The target was the T9SS type A sorting domain-containing protein from Prevotellaceae, and the sequence used may cover only one domain of it. Domains of this family typically sit at the C-terminus of secreted proteins and mark them for export through the type IX secretion system.

Target sequence: MTTIASDNFSRYQVSPNPTRDGYVNVRVELTELDALVLRLYAPNGALLQTEQHDADNYHATRLYLPVAGTYVLEMLSRGTKRSVKLIRR

The site was mostly a strand surface, made up of target residues Arg11, Gln13, Ser15, Asn25, Arg27, Glu29, Leu30, Tyr58, Ala60 and Arg62, bordered by the loop residues Leu33, Asp56 and Asn57. It was therefore rich in charge, with arginines along the strands and acids at Glu29 and Asp56. Structures and outcomes alike were computed here, and no affinity was measured.

The binder was an antibody Fv, with residues numbered sequentially along each chain.

Starting VH and VL: VH: QVQLVQSGAEVRKPGASVKVSCKASGDTSTNEYISWVRQAPGQGLEWMGGIDPDIGETNYAQAFQGRVTITANESTSTAYMELSSLRSEDTAIYYCARGDVTTMSLDYWGAGTLVTVSS VL: DIQMTQSPSTLSASIGDRVTITCRASEGISINTAWYQQKPGKAPKLLIYKASNLQSGAPSRFSGSGSGTDFTLTISSLQPDDFATYYCQQRYKLLLTFGGGTKLEIK

Here is the predicted structure of the unmutated complex.
């Protein structure tokens, strides 16, 4: 019998957003220990950066947005994706 | 290298509150987590709670939920711990300590602040 | 909150002995443990982080191991400077718990 886990994201936070200096703190809490993949897309849609984090129930990192604009951050764990806009002014 | 300088010893009566400060100096990097740990005379270490000053998020041990408030002032690089409704068993040395928020292994410790609760 | 059961509470050993101290977490915590040394009148000092990583400045005779629920701190050859109390500490999300401590006495 195969059990499919639902959403593993308990909560997440990005701050400051908007950012003025380009730095954004990312904090992700998972309900179960799992790896986390972060993909940062630049305003032009290009994949700027990928971060792979080993399995844990809490992940923290700081991202840098090199130019003003709207970025997309994808967060992936256990086949589930969450997306959030990051804004640098 | 980080130094954590704590405020001086305090004496309080039961039922009062106490607020201890912890000022960081030196290389204060991002992703830090400031914890408060107490140690009663002859006893072990007891984690009370902590704060992620970059995002302002606090977490408290269940035993202290409702009695402890932890805050931080980033402009002064100072964290605060306030413990209310003091009892004689709250007599202890109160340490601040810091570590990376991802490991929460406490690599820098203050010297401790003695809080004495007596009638 | 996750509990950490540390044993033994007191350990007597001779200079040169191999010493092992254990901790058990009430739930799985992966490798999210640390070990501290505390001497009388002093703040604790970090020895081991993430179960097995030796902290910069800690003597190489200290080592840690374990994953999941069972963790050990080993001193390969006890020295006089190792007389102290040792604490394990776990992390689950952003919550910490210390073990009860092991007082290491030189025989």

In the starting model, the VH faced the arginines with acids: Asp52 and Asp54 paired with target Arg27, and Glu57 with target Arg11. The VL brought the opposite charge, with Arg91 on target Asp56 and Lys93 on target Glu29. Each mutant below was compared with the parent sequence, meaning the best design so far.

## Mutant 1: VL p.Leu94Arg

VL Leu94, in CDR-L3, packed on target Tyr58. The mutation replaced a compact greasy side chain with a long, positively charged one, at a spot with target Arg11 and Glu29 both in the neighbourhood.

Binding-wise, the VL p.Leu94Arg variant was predicted to be improved, by a plain margin, and it became the parent sequence.

Arg94 still packed on target Tyr58, while VH Thr102 lost its packing on target Ala60. The listed contacts did not account for the gain. One possible reason is that arginine's long chain can lie against an aromatic ring while its charge stays near solvent or an acid.

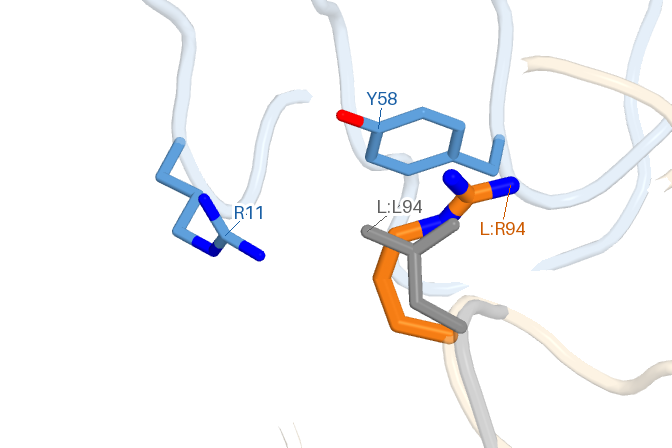
Close-up of VL p.Leu94Arg, with the old side chain in gray, the new one in orange and target residues Arg11 and Tyr58 in blue. In every panel, a dashed line is a polar contact in that particular model; only those that persist from model to model count as bonds in the text.

## Mutant 2: VH p.Thr30Gly

VH Thr30, in CDR-H1, hydrogen-bonded to target Arg62 and packed on it. Glycine has no side chain with which to do either.

In the presence of VH p.Thr30Gly, predicted binding to the target appeared unaffected. The parent sequence stayed as it was.

Only a faint contact with target Arg62 remained. Since losing the side chain cost nothing noticeable, the Thr30 contact probably contributed little to the predicted binding.

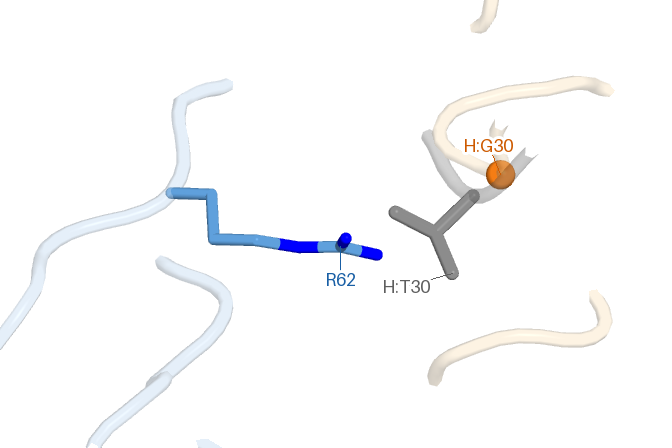
Close-up of VH p.Thr30Gly with target residue Arg62.

## Mutant 3: VH p.Asp52Tyr

VH Asp52, in CDR-H2, formed a salt bridge with target Arg27. Tyrosine is larger and aromatic, and can still hydrogen-bond, but it carries no negative charge.

Under the VH p.Asp52Tyr variant, interaction with the target was predicted to be disfavoured, and the mutation was not carried forward.

Tyr52 turned to target Tyr58, packing on it and hydrogen-bonding to it. VH Asp54 gained a hydrogen bond to target Asn25, but VH Ile55 no longer packed on target Gln13. The likely reason is charge: the new contacts did not make up for an acid lost opposite an arginine.

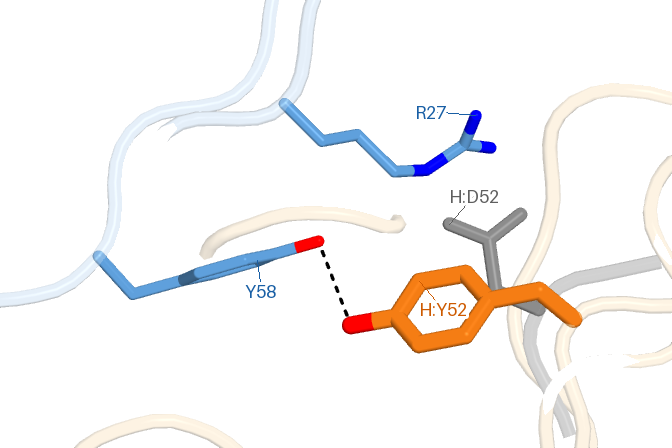
Close-up of VH p.Asp52Tyr with target residues Arg27 and Tyr58.

## Mutant 4: VL p.Arg91Ile

VL Arg91, in CDR-L3, made a salt bridge with target Asp56. Isoleucine offered a branched, greasy side chain in its place.

The binder was changed by VL p.Arg91Ile, and what followed for predicted binding was a large impairment. The parent sequence kept Arg91.

Ile91 held no steady contact with the target. VL Lys50 picked up a salt bridge with target Asp56, yet VL Lys93 lost its packing and salt bridge with target Glu29, as well as its backbone hydrogen bond to target Asn57. A neutral side chain cannot pair with an aspartate, which probably explains much of the loss; Lys50 did not appear to compensate.

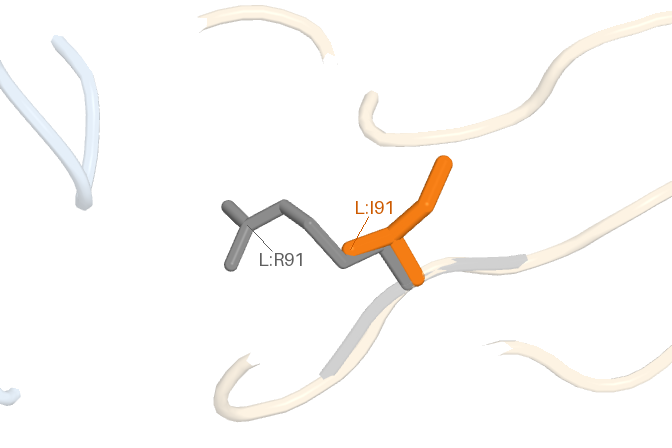
Close-up of VL p.Arg91Ile, with the old binder laid onto the new pose and no target residue close enough to be drawn.

## Mutant 5: VH p.Ile55Trp

VH Ile55, in CDR-H2, packed on target Gln13 and Arg27. Tryptophan is much bulkier, and its ring can both stack and hydrogen-bond.

The effect of VH p.Ile55Trp on predicted binding, judged against the parent sequence, was a reduction, and Ile55 was retained.

Trp55 nevertheless touched more of the target, packing on Arg11, Tyr12, Gln13, Arg27 and Tyr58 and hydrogen-bonding to Tyr58. Elsewhere, VH Asp54 packed on target Arg27, VH Thr102 on target Ala60, and the VL Ser30 side chain hydrogen-bonded to the backbone of target Ala55. The contacts do not explain the poorer result. They do show that a wider footprint need not mean stronger predicted binding.

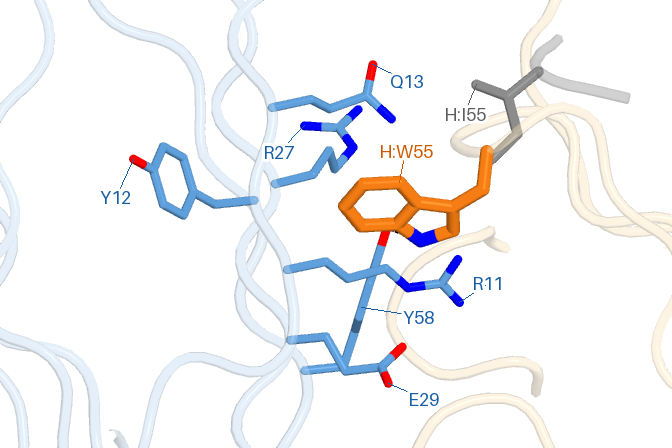
Close-up of VH p.Ile55Trp, with the old binder laid onto the new pose and target residues Arg11, Tyr12, Gln13, Arg27, Glu29 and Tyr58.

## Mutant 6: VH p.Thr30Asp

This mutation returned to VH Thr30 and its hydrogen bond and packing on target Arg62. Aspartate placed a negative charge near that arginine, so a salt bridge seemed conceivable.

Binding-wise, the VH p.Thr30Asp variant was predicted to be essentially unchanged, and the parent sequence stood.

Asp30 settled into no steady contact with the target. Opposite charge alone evidently did not secure a pairing here. Together with the glycine mutant, this suggests that the edge near target Arg62 has little influence on the prediction.

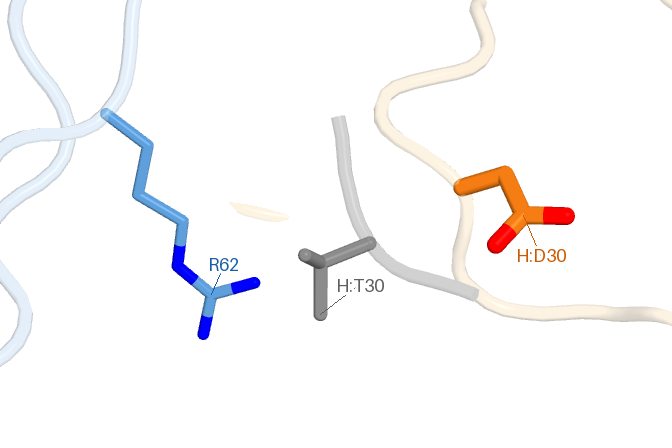
Close-up of VH p.Thr30Asp with target residue Arg62.

## Mutant 7: VH p.Asp54Glu + VH p.Ile55Asn + VL p.Arg91Val

In the parent sequence, VH Asp54 paired with target Arg27, VH Ile55 packed on target Gln13 and Arg27, and VL Arg91 paired with target Asp56. The mutations kept the acid at 54, made 55 polar and made 91 neutral.

In the presence of VH p.Asp54Glu + VH p.Ile55Asn + VL p.Arg91Val, predicted binding to the target appeared greatly diminished. None of the three was carried forward.

The model settled on no pose firm enough for new contacts to be read. Valine, like isoleucine, cannot pair with target Asp56, which may have contributed, but the three effects cannot be separated.

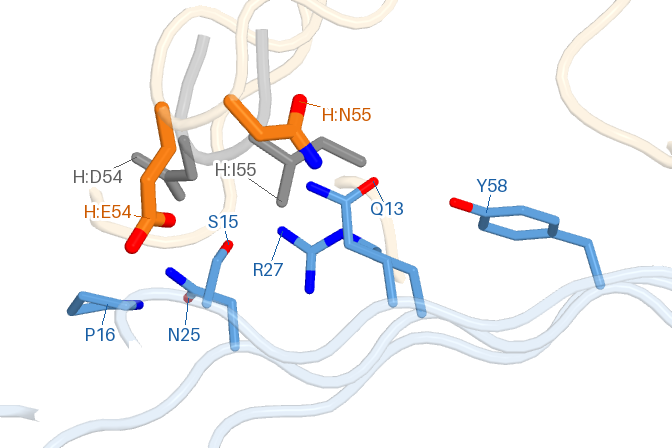
Close-up of VH p.Asp54Glu and VH p.Ile55Asn, with the variant laid onto the earlier design's pose and target residues Gln13, Ser15, Pro16, Asn25, Arg27 and Tyr58.

## Mutant 8: VH p.Asp52Gly + VH p.Ile55Arg + VL p.Arg94Phe

VH Asp52 held its salt bridge with target Arg27, VH Ile55 packed on target Gln13 and Arg27, and VL Arg94 packed on target Tyr58. The mutations removed an acid, added a base in CDR-H2 and exchanged the VL arginine for an aromatic ring.

Under the VH p.Asp52Gly + VH p.Ile55Arg + VL p.Arg94Phe variant, interaction with the target was predicted to be strongly disfavoured. The parent sequence was kept.

Again, no dependable pose emerged. Removing a negative charge and adding a positive one near target Arg27 would be expected to cause repulsion, though the share of each mutation remains unknown.

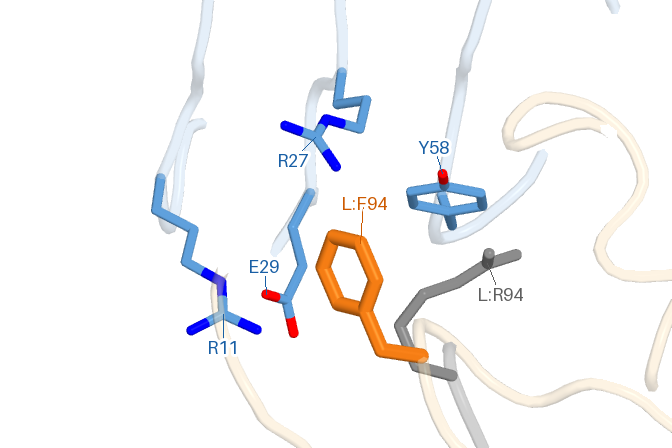
Close-up of VL p.Arg94Phe with target residues Arg11, Arg27, Glu29 and Tyr58.

## Mutant 9: VH p.Asp54Tyr + VL p.Arg91Gln + VL p.Tyr92Val

VH Asp54 and VL Arg91 made salt bridges with target Arg27 and Asp56 respectively, while VL Tyr92 packed on target Asn57. All three replacements were uncharged.

The binder was changed by VH p.Asp54Tyr + VL p.Arg91Gln + VL p.Tyr92Val, and what followed for predicted binding was impairment. The parent sequence remained in place.

Tyr54 only grazed target Ser15, Asn25 and Arg27, and neither Gln91 nor Val92 found a steady contact. VH Thr30 gained a backbone hydrogen bond to target Arg27, and VH Thr102 packed on target His59 and Ala60. Against that, VH Ile55 lost target Gln13, VL Asn32 lost its hydrogen bond to target Asp56, and VL Lys93 lost its packing on target Glu29. The loss of two charge pairs is a plausible reason, without showing which mattered more.

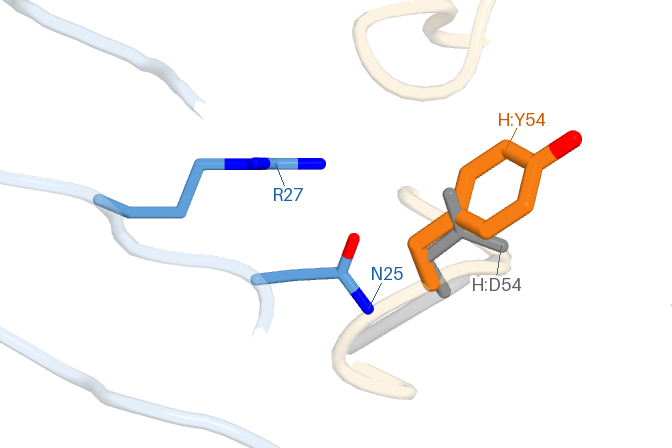
Close-up of VH p.Asp54Tyr with target residues Asn25 and Arg27.

## Mutant 10: VH p.Val101Asp + VH p.Thr102Leu + VL p.Arg91Asn

In CDR-H3, VH Val101 packed on target Arg27, and the VH Thr102 side chain hydrogen-bonded to the backbone of target Ala60. VL Arg91 again held target Asp56. The mutations brought in an acid, a greasy residue and a short polar amide.

The effect of VH p.Val101Asp + VH p.Thr102Leu + VL p.Arg91Asn on predicted binding, judged against the parent sequence, was a large reduction. All three were dropped.

No reliable pose was available to show new contacts. Asparagine lacks the positive charge that paired with target Asp56, a likely handicap, but the CDR-H3 mutations cannot be judged separately.

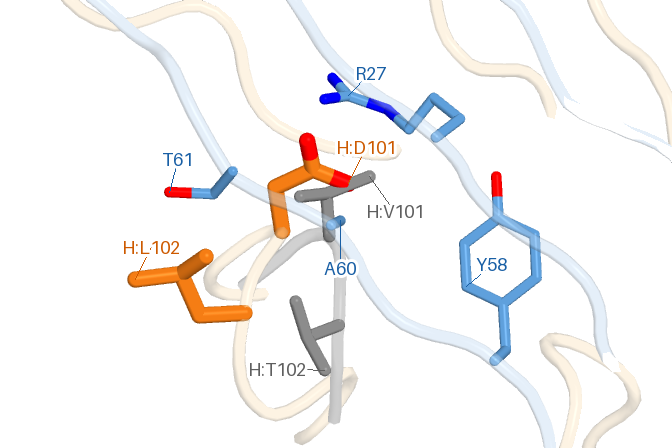
Close-up of VH p.Thr102Leu and VH p.Val101Asp, with the variant laid onto the earlier design's pose and target residues Arg27, Tyr58, Ala60 and Thr61.

## Mutant 11: VL p.Arg91Leu

Here VL Arg91, the partner of target Asp56, was changed alone. Leucine is a flexible greasy residue without charge.

Binding-wise, the VL p.Arg91Leu variant was predicted to be severely impaired, and Arg91 stayed in the parent sequence.

The modelled pose was too uncertain to yield contacts. As with isoleucine, the likeliest reason is that a neutral side chain cannot answer the aspartate's charge.

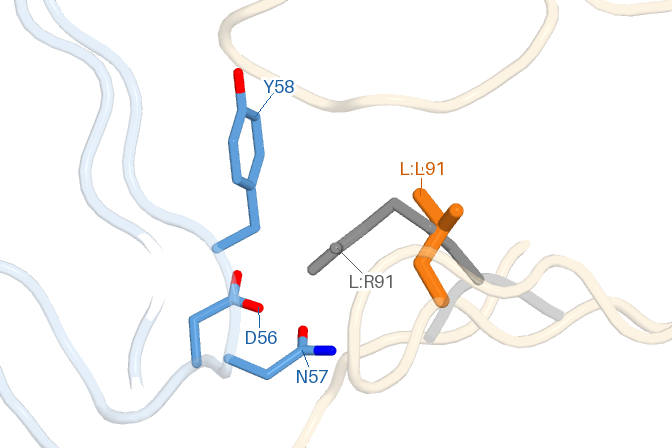
Close-up of VL p.Arg91Leu with target residues Asp56, Asn57 and Tyr58.

## Mutant 12: VH p.Asp52Glu + VL p.Ile29Asp + VL p.Lys93Leu

VH Asp52 paired with target Arg27. VL Ile29, in CDR-L1, had no steady contact. VL Lys93 packed on target Glu29 and Asn57, formed a salt bridge with Glu29 and made a backbone hydrogen bond to Asn57. The mutations lengthened one acid, introduced another and replaced a lysine with a greasy residue.

In the presence of VH p.Asp52Glu + VL p.Ile29Asp + VL p.Lys93Leu, predicted binding to the target appeared plainly enhanced. All three mutations entered the parent sequence.

Glu52 kept the salt bridge with target Arg27 and added a hydrogen bond to target Tyr58. Asp29 packed on target Leu33. Leu93 gave up the salt bridge but kept its packing and backbone hydrogen bond. VH Met104 now packed on target Tyr58, and VH Ile55 exchanged target Gln13 for Asn25, while VH Asp54 lost its salt bridge with target Arg27. Keeping an acid opposite that arginine probably helped, but the gain belongs to the set.

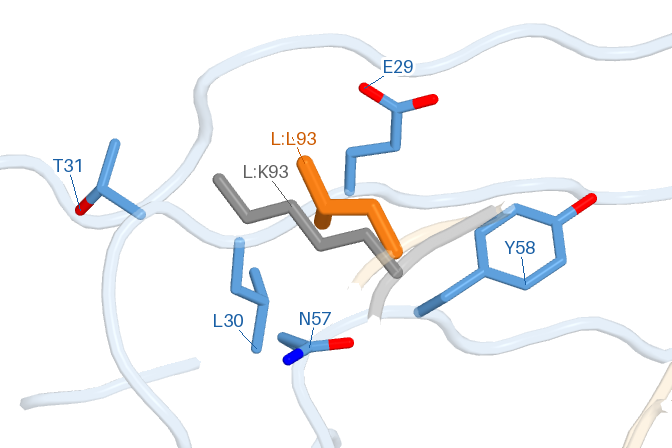
Close-up of VL p.Lys93Leu with target residues Glu29, Leu30, Thr31, Asn57 and Tyr58.

## Mutant 13: VL p.Asn32Arg + VL p.Thr33Ser + VL p.Tyr92Ser

VL Asn32, in CDR-L1, hydrogen-bonded to target Asp56. VL Thr33 had no steady contact, and VL Tyr92 now only brushed target Asn57. Arginine at 32 offered target Asp56 a full positive charge.

Under the VL p.Asn32Arg + VL p.Thr33Ser + VL p.Tyr92Ser variant, interaction with the target was predicted to be disfavoured. The parent sequence was unchanged.

Arg32 did pack on target Asp56 and form a salt bridge with it, and its side chain hydrogen-bonded to the backbone of target Ala55. Ser92 hydrogen-bonded to target Asn57, Ser33 touched nothing steadily, and VL Arg91 lost its hydrogen bond to Asn57. Target Asp56 already had a positive partner in Arg91, so another may have been redundant.

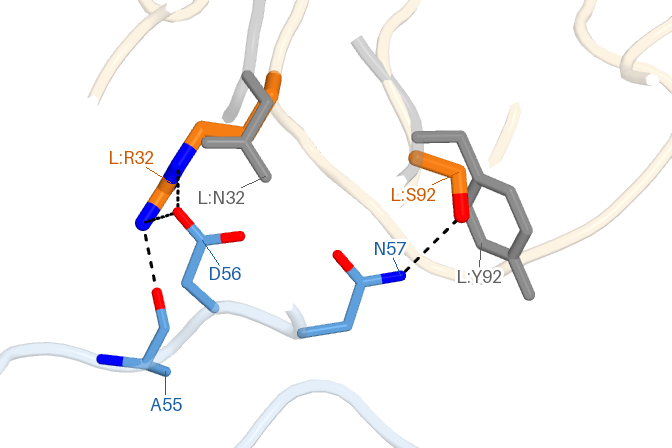
Close-up of VL p.Asn32Arg and VL p.Tyr92Ser with target residues Ala55, Asp56 and Asn57.

## Mutant 14: VL p.Asn32Arg

This mutant carried the position 32 change alone, replacing the asparagine that hydrogen-bonded to target Asp56.

The binder was changed by VL p.Asn32Arg, and what followed for predicted binding was impairment. Asn32 was kept.

Arg32 made the same contacts with target Ala55 and Asp56 as before, and VH Asn31 gained a hydrogen bond to target Arg27. VL Arg91 again lost its hydrogen bond to target Asn57. This mutation was thus unfavourable by itself, perhaps because it crowded a second positive charge beside Arg91.

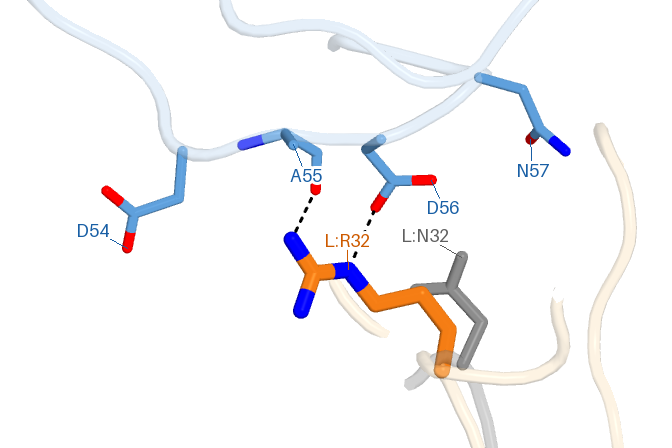
Close-up of VL p.Asn32Arg with target residues Asp54, Ala55, Asp56 and Asn57.

## Mutant 15: VH p.Ile34Leu + VH p.Leu106Ile + VL p.Asn32Arg

VH Ile34, in CDR-H1, and VH Leu106, in CDR-H3, had no steady target contact, and each was exchanged for a greasy residue of similar size. VL Asn32 still hydrogen-bonded to target Asp56.

The effect of VH p.Ile34Leu + VH p.Leu106Ile + VL p.Asn32Arg on predicted binding, judged against the parent sequence, was a reduction, so none was adopted.

The two VH replacements still touched nothing steadily. Arg32 repeated its contacts with target Ala55 and Asp56, and Arg91's hydrogen bond to target Asn57 was lost once more. The arginine, unfavourable alone, probably accounts for at least part of the result.

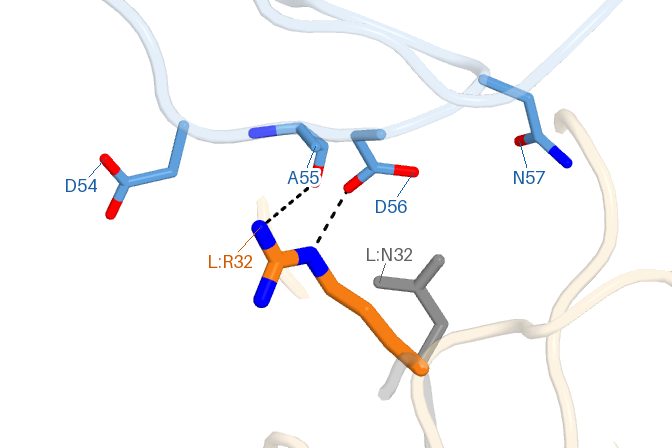
Close-up of VL p.Asn32Arg with target residues Asp54, Ala55, Asp56 and Asn57.

## The resulting design

The overall best was the parent sequence established by mutant 12. It carried VH p.Asp52Glu + VL p.Ile29Asp + VL p.Lys93Leu + VL p.Leu94Arg relative to the start, and was predicted to bind far better than the start, with moderate confidence in its interface.

Final VH and VL: VH: QVQLVQSGAEVRKPGASVKVSCKASGDTSTNEYISWVRQAPGQGLEWMGGIEPDIGETNYAQAFQGRVTITANESTSTAYMELSSLRSEDTAIYYCARGDVTTMSLDYWGAGTLVTVSS VL: DIQMTQSPSTLSASIGDRVTITCRASEGDSINTAWYQQKPGKAPKLLIYKASNLQSGAPSRFSGSGSGTDFTLTISSLQPDDFATYYCQQRYLRLLTFGGGTKLEIK

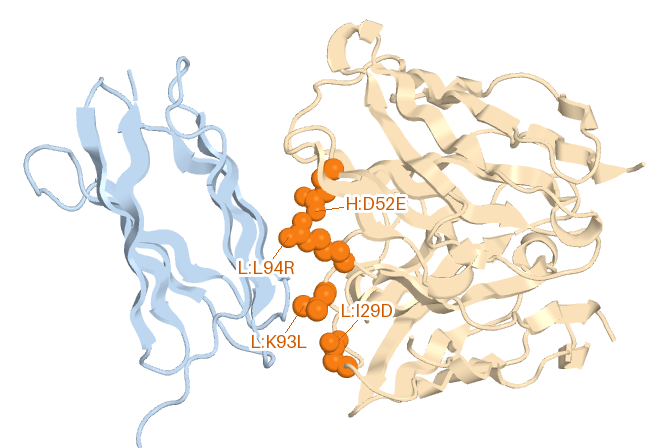
The whole final complex, with the target in pale blue, the binder in pale orange and the side chains that differ from the start as orange spheres.

## What this target wants from a binder

The predictions favoured a binder that matched the target's charges. VL position 91 was the clearest case: it called for arginine facing target Asp56. Isoleucine and leucine each failed badly alone, and valine, glutamine and asparagine appeared only in losing sets. More positive charge was not better, however, since arginine at VL 32 lost alone and in both combinations; asparagine suited that position.

VH position 52 favoured an acid opposite target Arg27. Tyrosine lost alone, glycine lost within a set, and glutamate succeeded within one. VH Glu57, paired with target Arg11, was never varied, so its importance is only inferred. At VH 55, isoleucine remained the best choice tried: tryptophan lost alone, while asparagine and arginine were tested only in losing sets.

At VL 94, a long arginine beside target Tyr58 was favoured over leucine; phenylalanine lost, but in company. Leucine at VL 93 and aspartate at VL 29 were compatible with improvement, though neither was isolated. VH 30 tolerated glycine and aspartate, so it offered little leverage. Above all, the predictions advised against neutralising VL Arg91 or VH position 52, and against judging a mutation by its number of contacts alone.